Mutating an antibody against the ARID domain of lysine-specific demethylase 5C

The antibody Fv in this tutorial covers a mostly helical surface on the ARID domain of mouse lysine-specific demethylase 5C. A helix near the domain's N-terminus presents a mix of charged and hydrophobic side chains, and the C-terminal end lies alongside it.

Target sequence: TRVKLNYLDQIAKFWEIQGSSLKIPNVERRILDLYSLSKIVVEEGGYETICKDRRWARVAQRLNYPPGKNIGSLLRSHYERIVYPYEMYQS

Starting antibody: VH: EVQLVQSGAEVKKPGESLKISCKGSGYTFAKYILGWVRQMPGKGLEWMGIILPVLSSIRYSPSFQGQVTISADKSITTAYLQWSSLKASDTAMYYCARMKLIPKPNDPELWGQGTLVTVSS VL: DIVMTQTPLSSPVTLGQPASISCRSSQSLVLTTGFNQLSWLQQRPGQPPRLLIYEASNRASGVPDRFSGSGAGTDFTLKISRVEAEDVGVYYCMQDRRLPFTFGGGTKVEIK

Modelled complex:
Amino acid sequence: TRVKLNYLDQIAKFWEIQGSSLKIPNVERRILDLYSLSKIVVEEGGYETICKDRRWARVAQRLNYPPGKNIGSLLRSHYERIVYPYEMYQS
Amino acid sequence: EVQLVQSGAEVKKPGESLKISCKGSGYTFAKYILGWVRQMPGKGLEWMGIILPVLSSIRYSPSFQGQVTISADKSITTAYLQWSSLKASDTAMYYCARMKLIPKPNDPELWGQGTLVTVSS
Amino acid sequence: DIVMTQTPLSSPVTLGQPASISCRSSQSLVLTTGFNQLSWLQQRPGQPPRLLIYEASNRASGVPDRFSGSGAGTDFTLKISRVEAEDVGVYYCMQDRRLPFTFGGGTKVEIK
């Protein structure tokens, strides 16, 4: 919980510095857990690997989203827009 | 050793341009916020603006927007503050300061030694 | 802009006695993690500012333990338990919670 909150504070400050406000999207009527998304993407081998192996549906499954609604594609889009720039800055 | 070293003092006339520098060394320059702070004679500190060089993200305090230009050259780890036309009211000490996005014990805020700018006829 | 208000403006203190400086912000400085984005800086005569305290209560490396910070939200305090001659100077609070970053007006600590 504390690690998750620290992550959210850091990524919010990253976007504020660039003149943007962080707006966390809803996916399936719940606020997207950016920390868990980031962690799972790392565990699955990183953004490039997940894209190459077409495993975004598996990322959605690990975030406890229902199958069969193309949620993996949506998660990829949100990751690309919100999390990926921050993760690249940190690396 | 981690240092911010600023360019030397300047004596200028109103209307002249000026570019002063802040060179960072001993750390990954591009990944830290670097800001400029003005201290007018006998007065307090005021943030002028900041830059995050890796992203070329520049944010000015409202009273300095349009009054100065902040920039950086990552290849020589140097940030700049510049005026196109100095005024006597620009006479002040100017500091650069480096900050991490989120403070950490082993990565403290660091200040340059200051650059005195005197603008007079 | 977050307005930072320091009191007192001047704090003349007898050597060895305590000093206390107050800083109030117009908006909360707390992050969701509970950490307050408030720093205390010392500026000795003729010198650049120096970080003393970050995140309201953490002493920076090399800062004597006679300096302590406390407070949360909008009310913060810097205390010097026993003022020494080398502590003469101006002390500023600074917030880095929101852009633009802002300073308090400063508190001059001097020996009486």
């Amino acid at each position: 919980t504390r690690v998750k909150l620290n992550y959210l504070d850091q990524i919010a400050k990253f976007w504020e510095i660039q003149g943007s406000s962080l707006k966390i999207p809803n996916v399936e009527r719940r606020i997207l857990d950016l920390y868990s998304l980031s962690k799972i993407v790392v565990e699955e081998g990183g953004y490039e690997t997940i894209c190459k192996d077409r495993r975004w549906a598996r990322v959605a499954q690990r975030l406890n989203y229902p199958p069969g609604k193309n949620i993996g594609s949506l998660l990829r889009s949100h990751y690309e827009r919100i999390v990926y720039p921050y993760e690249m800055y940190q690396s | 050793e981690v240092q911010l070293v600023q360019s030397g003092a300047e004596v200028k006339k109103p209307g002249e341009s000026l570019k002063i520098s802040c060179k960072g060394s001993g750390y990954t320059f591009a990944k830290y916020i670097l800001g400029w702070v003005r201290q007018m004679p006998g007065k307090g500190l005021e943030w002028m603006g900041i830059i995050l060089p890796v992203l070329s993200s520049i944010r000015y305090s409202p009273s300095f927007q349009g009054q100065v230009t902040i920039s950086a050259d990552k290849s020589i780890t140097t940030a700049y503050l510049q005026w196109s036309s100095l005024k006597a009211s620009d006479t002040a000490m100017y500091y650069c300061a480096r900050m991490k996005l989120i403070p950490k014990p082993n990565d403290p805020e660091l200040w340059g030694q200051g650059t005195l700018v005197t603008v007079s006829s | 802009d977050i307005v930072m208000t320091q009191t007192p403006l001047s704090s003349p203190v007898t050597l060895g006695q305590p000093a206390s400086i107050s800083c109030r912000s117009s908006q909360s400085l707390v992050l969701t993690t509970g950490f307050n984005q408030l720093s205390w800086l010392q500026q000795r005569p003729g010198q650049p500012p120096r970080l003393l305290i970050y995140e309201a209560s953490n002493r920076a490396s090399g800062v004597p333990d006679r300096f302590s910070g406390s407070g949360a939200g909008t009310d913060f305090t810097l205390k010097i338990s026993r003022v020494e001659a080398e502590d003469v100077g101006v002390y500023y609070c600074m917030q880095d919670r929101r852009l633009p970053f802002t300073f308090g007006g400063g508190t001059k600590v001097e020996i009486k």

All structures and effects described here come from computational prediction, and none has been measured. Antibody residues carry H: for the heavy chain or L: for the light chain, while target residues have no prefix. Numbering runs sequentially along each chain and follows no antibody scheme.

At the start, the light chain hydrogen bonds to Asp9 through L:Thr32 and L:Thr33, and L:Asp96 forms a salt bridge with Lys13. The heavy chain sets aliphatic side chains against Phe14, Ile17 and Tyr89. Each trial mutates the best design so far, called the reference, and is compared with it.

Trial 1 combines H:L55H with L:R97K, and the pair is predicted to be tolerated. In CDR-H2, the histidine gives up leucine's contact with Phe14 and only grazes Met88. In CDR-L3, the lysine gains a salt bridge to Glu16 and a backbone hydrogen bond to Ile17. The pose shifts, and gains may offset losses. The starting design remains the reference.

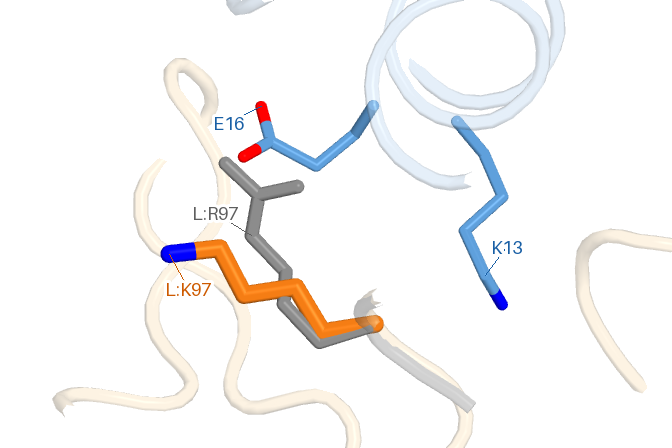
L:R97K near Lys13 and Glu16, with the old binder superposed on the new pose, the old side chain in gray, the new one in orange and target residues in blue. Dashes in these pictures mark polar contacts in a single prediction; some don't hold up in repeat predictions, and the text doesn't count them.

Trial 2 makes L:T32L in CDR-L1, which is expected to enhance affinity. Threonine's side-chain hydrogen bond to Asp9 disappears, but the backbone bond survives, and leucine rests against Leu5, Leu8 and Asp9. Covering these nonpolar neighbors is probably worth more than the hydroxyl's bond. This variant becomes the reference.

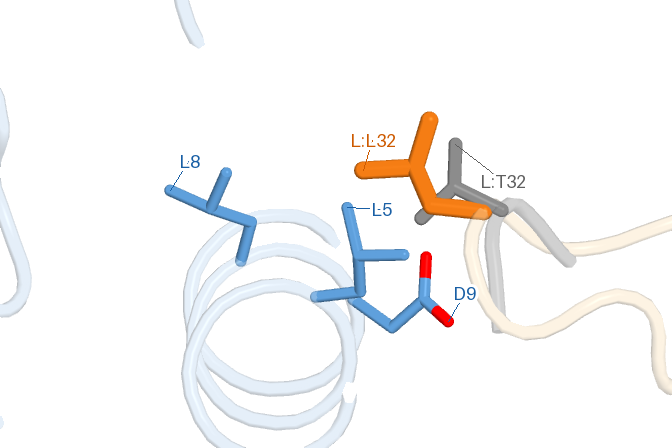
L:T32L beside Leu5, Leu8 and Asp9.

Trial 3, H:S57Q in CDR-H2, ranks about level with the reference. The longer glutamine lies against Ile17 and Gln18, which serine hardly reaches. However, H:Ile33 and H:Ile50 lose their own contacts with Ile17, so packing seems merely to be redistributed. The mutation is not kept.

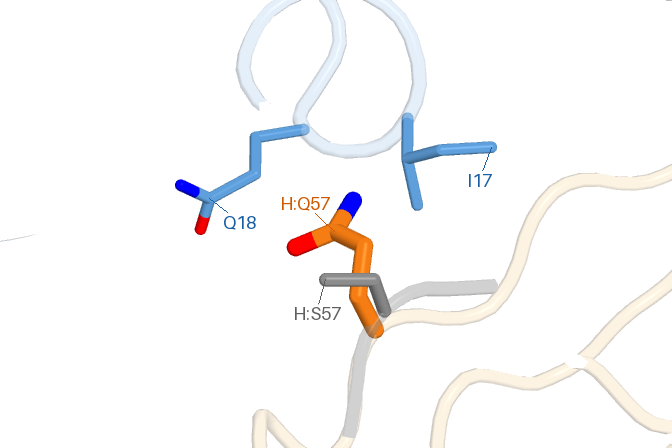
H:S57Q with Ile17 and Gln18.

Trial 4 pairs H:S57E with the reversion L:L32T and ranks worse. Threonine recovers its hydrogen bond to Asp9 but leaves Leu5 and Leu8, while the glutamate only brushes Gln18 and the pose moves. The result agrees with trial 2, although the glutamate's share cannot be separated out.

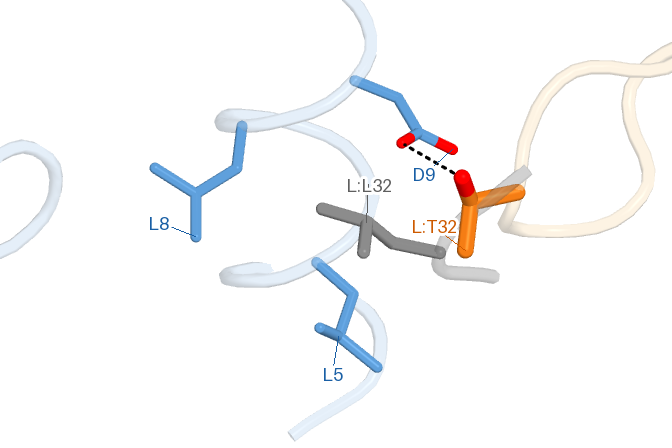
L:L32T beside Leu5, Leu8 and Asp9.

Trial 5 introduces L:R98K and L:L99K in CDR-L3, which together are predicted to diminish binding. L:Lys98 makes fuller contact with Glu16 than the arginine does. L:Lys99 keeps the backbone hydrogen bond to Glu16 but trades leucine's contact with Ile17 for one with Gly19. Losing that hydrophobic pairing is a plausible cost, and neither mutation is kept.

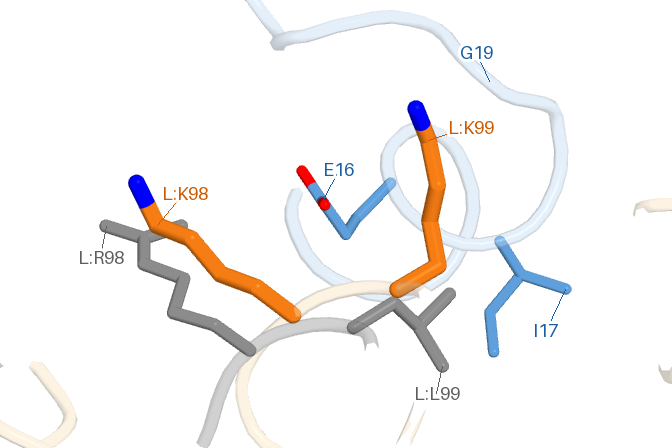
L:L99K and L:R98K with Glu16, Ile17 and Gly19.

Trial 6 tests L:R98N, which is predicted to be tolerated. Asparagine, like arginine, only skims Glu16, so there appears to be little to lose or gain. The reference is unchanged.

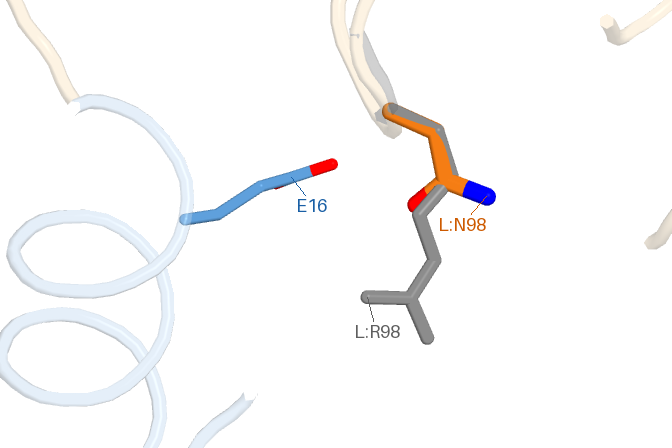
L:R98N next to Glu16.

Trial 7 joins H:L55N to L:L31H and is predicted to be severely damaging. In the reference, H:Leu55 contacts Phe14, Gln18 and Tyr89, and L:Leu31 in CDR-L1 lies against Asp9. The variant yields no reliable pose, so its contacts cannot be read. Either polar replacement, or both, could be responsible.

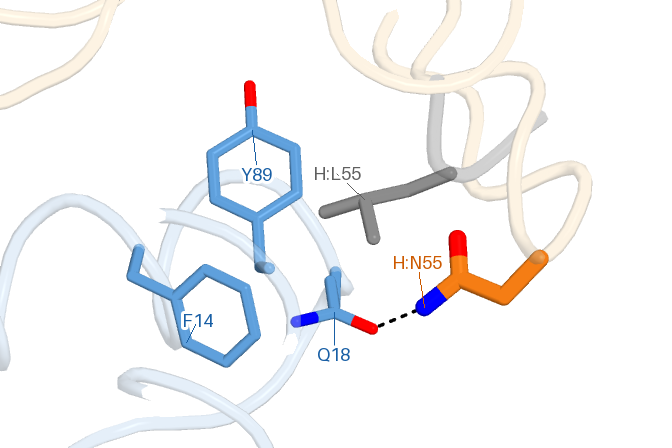
H:L55N with Phe14, Gln18 and Tyr89.

Trial 8 reverses a charge with L:R98D, and the ranking hardly moves. Aspartate now sits close to the equally negative Glu16, which would normally be unfavorable. Solvent may screen the repulsion, or new hydrogen bonds between H:Lys31 and Tyr89 may compensate. Arginine stays in the reference.

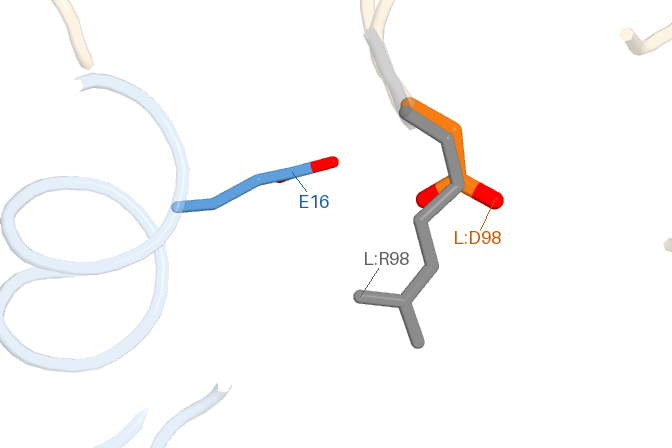
L:R98D next to Glu16.

Trial 9 makes L:R98K alone, which is predicted to be neutral and is not kept. Lysine has the same marginal contact with Glu16 as arginine. Position L:98 thus accepts positive, neutral and negative side chains, and the loss in trial 5 most likely comes from L:L99K.

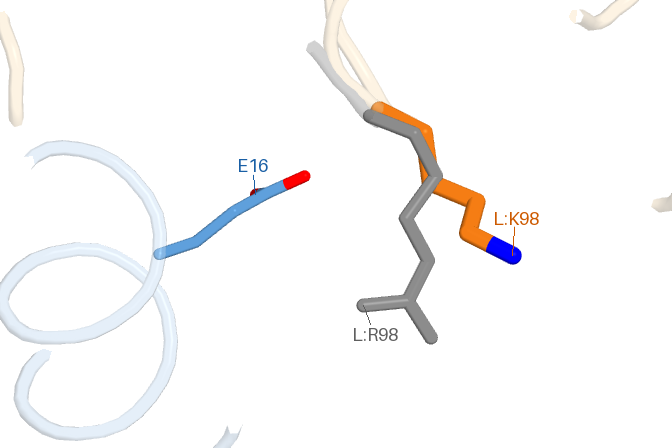
L:R98K next to Glu16.

Trial 10 combines H:I33Y with L:F35Q and is predicted to boost binding greatly. In CDR-H1, isoleucine contacts only Ile17, whereas tyrosine spans Ile17 and Tyr89, linking the two parts of the target surface. H:Leu55 also gains Pro85 and Met88, and H:Lys31 adds a hydrogen bond to Ser91. In CDR-L1, the phenylalanine grazes Arg2 and the glutamine makes no lasting contact. The contacts suggest that tyrosine matters more, but neither mutation is isolated. Both enter the reference.

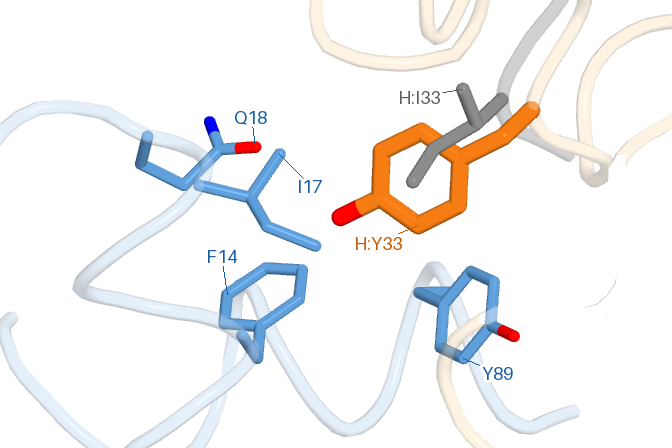
H:I33Y with Phe14, Ile17, Gln18 and Tyr89, the old binder superposed on the new pose.

Trial 11, H:Y33F with H:N106D, ranks about the same as this reference. Phenylalanine keeps Ile17 and Tyr89 and also meets Phe14, suggesting that the ring does the work and the hydroxyl is dispensable. Position H:106 in CDR-H3 has no persistent contact with the target as either residue. The pair is not carried forward.

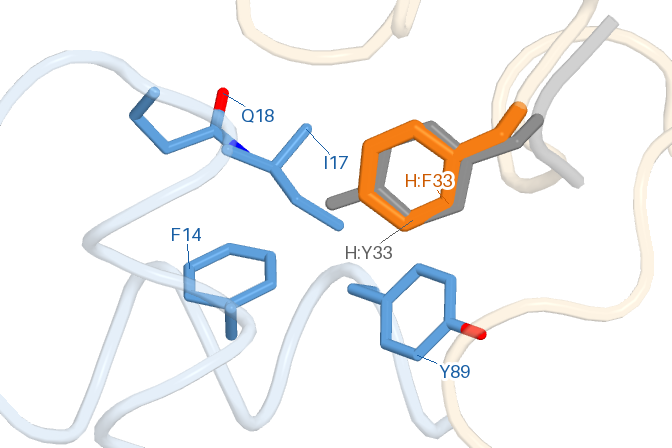
H:Y33F among Phe14, Ile17, Gln18 and Tyr89.

Trial 12 makes H:K31Y in CDR-H1 and is expected to reduce affinity sharply. Lysine hydrogen bonds to both the backbone and the side chain of Ser91, while tyrosine leans on Met88 instead. A flexible, positively charged donor probably suits the polar end of the target chain better than a bulky ring does.

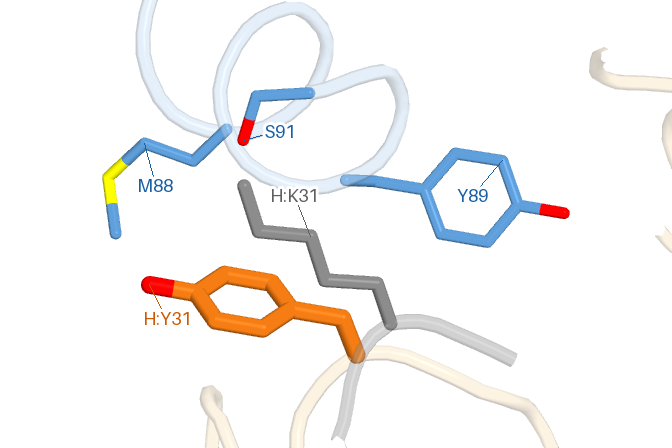
H:K31Y with Met88, Tyr89 and Ser91.

Trial 13 brings together H:K31N and H:Y33L and ranks far worse. The short asparagine loses the bonds to Ser91 and only brushes Tyr89. Leucine contacts Ile17 but not Tyr89, much like the original isoleucine. Insufficient reach could explain both losses, though their separate costs are unknown.

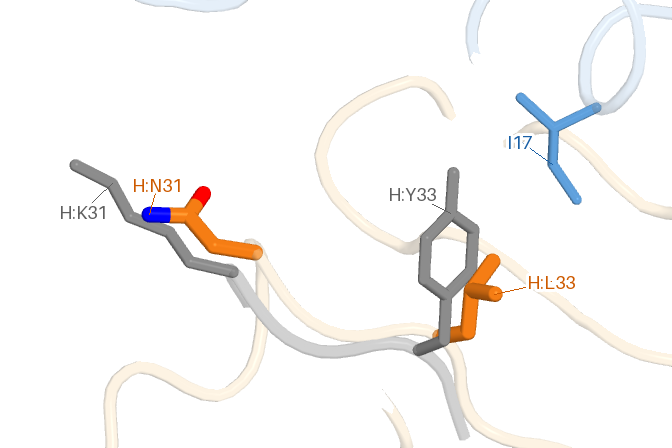
H:Y33L and H:K31N with Ile17, the old binder superposed on the new pose.

Trial 14 tests L:L31K, which is expected to hurt. A lysine near Asp9 might seem attractive, yet it simply lies against that residue as leucine does and forms no salt bridge. The local contacts do not explain the decline. Farther away, H:Lys31 loses its bond to the Ser91 backbone and H:Leu55 leaves Met88. The reference remains the design from trial 10.

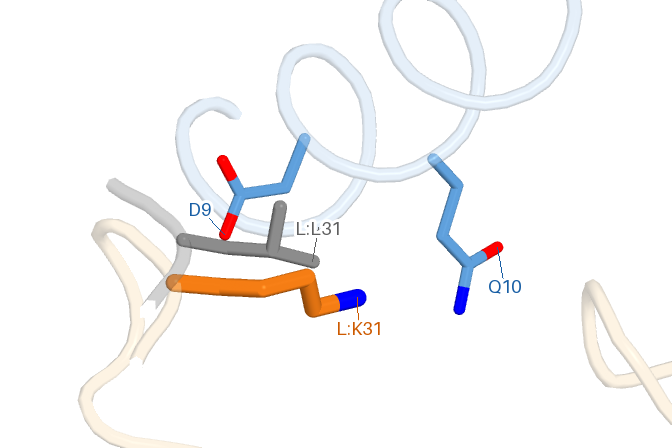
L:L31K beside Asp9 and Gln10.

Trial 15 pairs H:Y33F with H:L101H and ranks better. Phenylalanine adds Phe14 and Gln18 to the contacts with Ile17 and Tyr89. In CDR-H3, H:Leu101 touches Ile17 and bonds to Lys13 through its backbone, whereas histidine sits against Tyr89 and hydrogen bonds to that residue's backbone. Since H:Y33F brings no gain with a different partner in trial 11, the histidine's ability to both pack and donate a hydrogen bond is a likely contributor, though the two mutations may cooperate. Both join the reference.

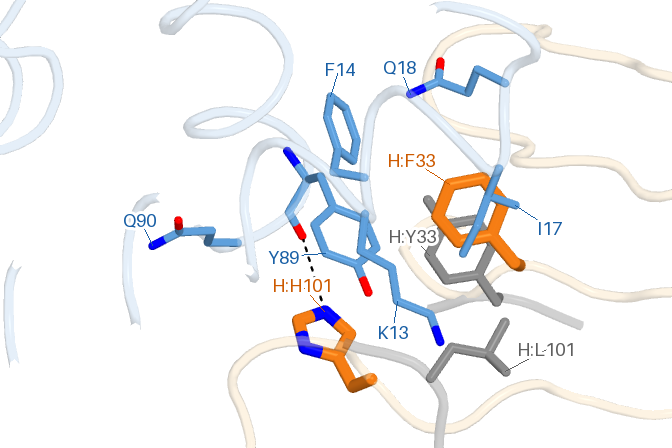
H:Y33F and H:L101H with Lys13, Phe14, Ile17, Gln18, Tyr89 and Gln90.

Trial 16 introduces H:F33W and H:P103N, a combination predicted to be highly damaging. Of phenylalanine's partners, tryptophan retains only Ile17. In CDR-H3, proline lightly touches Gln10, Tyr86, Tyr89 and Gln90, and asparagine grazes Tyr89 alone. The pose shifts and H:Lys31 parts from Ser91. The indole may be too large for the site, or removing proline may loosen the loop.

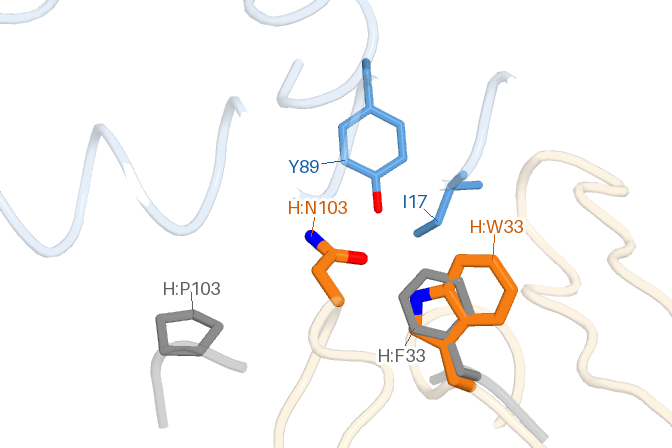
H:F33W and H:P103N with Ile17 and Tyr89, the old binder superposed on the new pose.

Trial 17 makes H:L52W in CDR-H2 and is predicted to diminish binding greatly. Tryptophan contacts Phe14 and Tyr89, just as leucine does. Around it, CDR-H3 gains backbone hydrogen bonds to Tyr89, but H:Leu55 leaves Phe14 and H:Lys31 loses part of its hold on Ser91. The extra bulk may displace neighbors that already fit well.

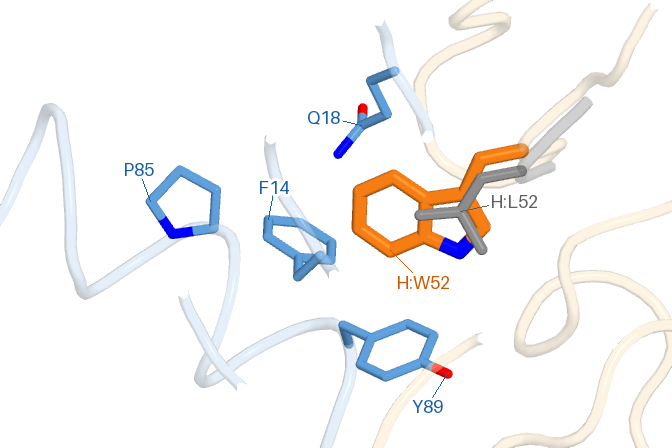
H:L52W with Phe14, Gln18, Pro85 and Tyr89.

The best design overall is the one from trial 15. It differs from the start by H:I33F, H:L101H, L:T32L and L:F35Q, ranks far better, and has a confidently predicted interface.

Its sequence is: VH: EVQLVQSGAEVKKPGESLKISCKGSGYTFAKYFLGWVRQMPGKGLEWMGIILPVLSSIRYSPSFQGQVTISADKSITTAYLQWSSLKASDTAMYYCARMKHIPKPNDPELWGQGTLVTVSS VL: DIVMTQTPLSSPVTLGQPASISCRSSQSLVLLTGQNQLSWLQQRPGQPPRLLIYEASNRASGVPDRFSGSGAGTDFTLKISRVEAEDVGVYYCMQDRRLPFTFGGGTKVEIK

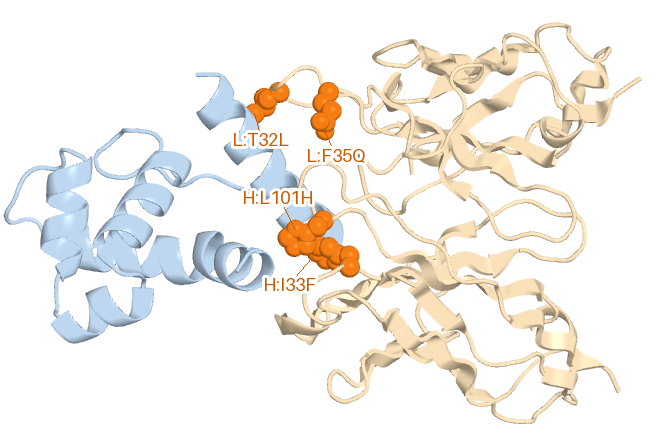
The whole final complex, with the target in pale blue, the binder in pale orange and side chains that differ from the start as orange spheres.

Against this target, the predictions favor a closely fitted hydrophobic center over Phe14, Ile17 and Tyr89. The best-ranked designs have a single aromatic ring, phenylalanine or tyrosine, at H:33, supported by leucines at H:52, H:55 and L:99. At the target's C-terminal end they favor hydrogen bond donors, with histidine at H:101 meeting the Tyr89 backbone and lysine at H:31 reaching Ser91.

Along the N-terminal helix, the predictions favor leucine at L:32 to cover Leu5 and leucine at L:31 beside Asp9. L:Thr33 bonds to Asp9, and L:Gln37 and L:Asp96 hold Lys13, although no trial varies these residues. Position L:98 is permissive in the variants tested, even though its arginine forms a salt bridge with Glu16 in the final model. The changes to avoid are tryptophan in the hydrophobic center, an aliphatic residue at H:33, loss of the lysine at H:31, and lysine in place of the leucines at L:31 and L:99, bearing in mind that the evidence at H:33 comes entirely from paired mutations.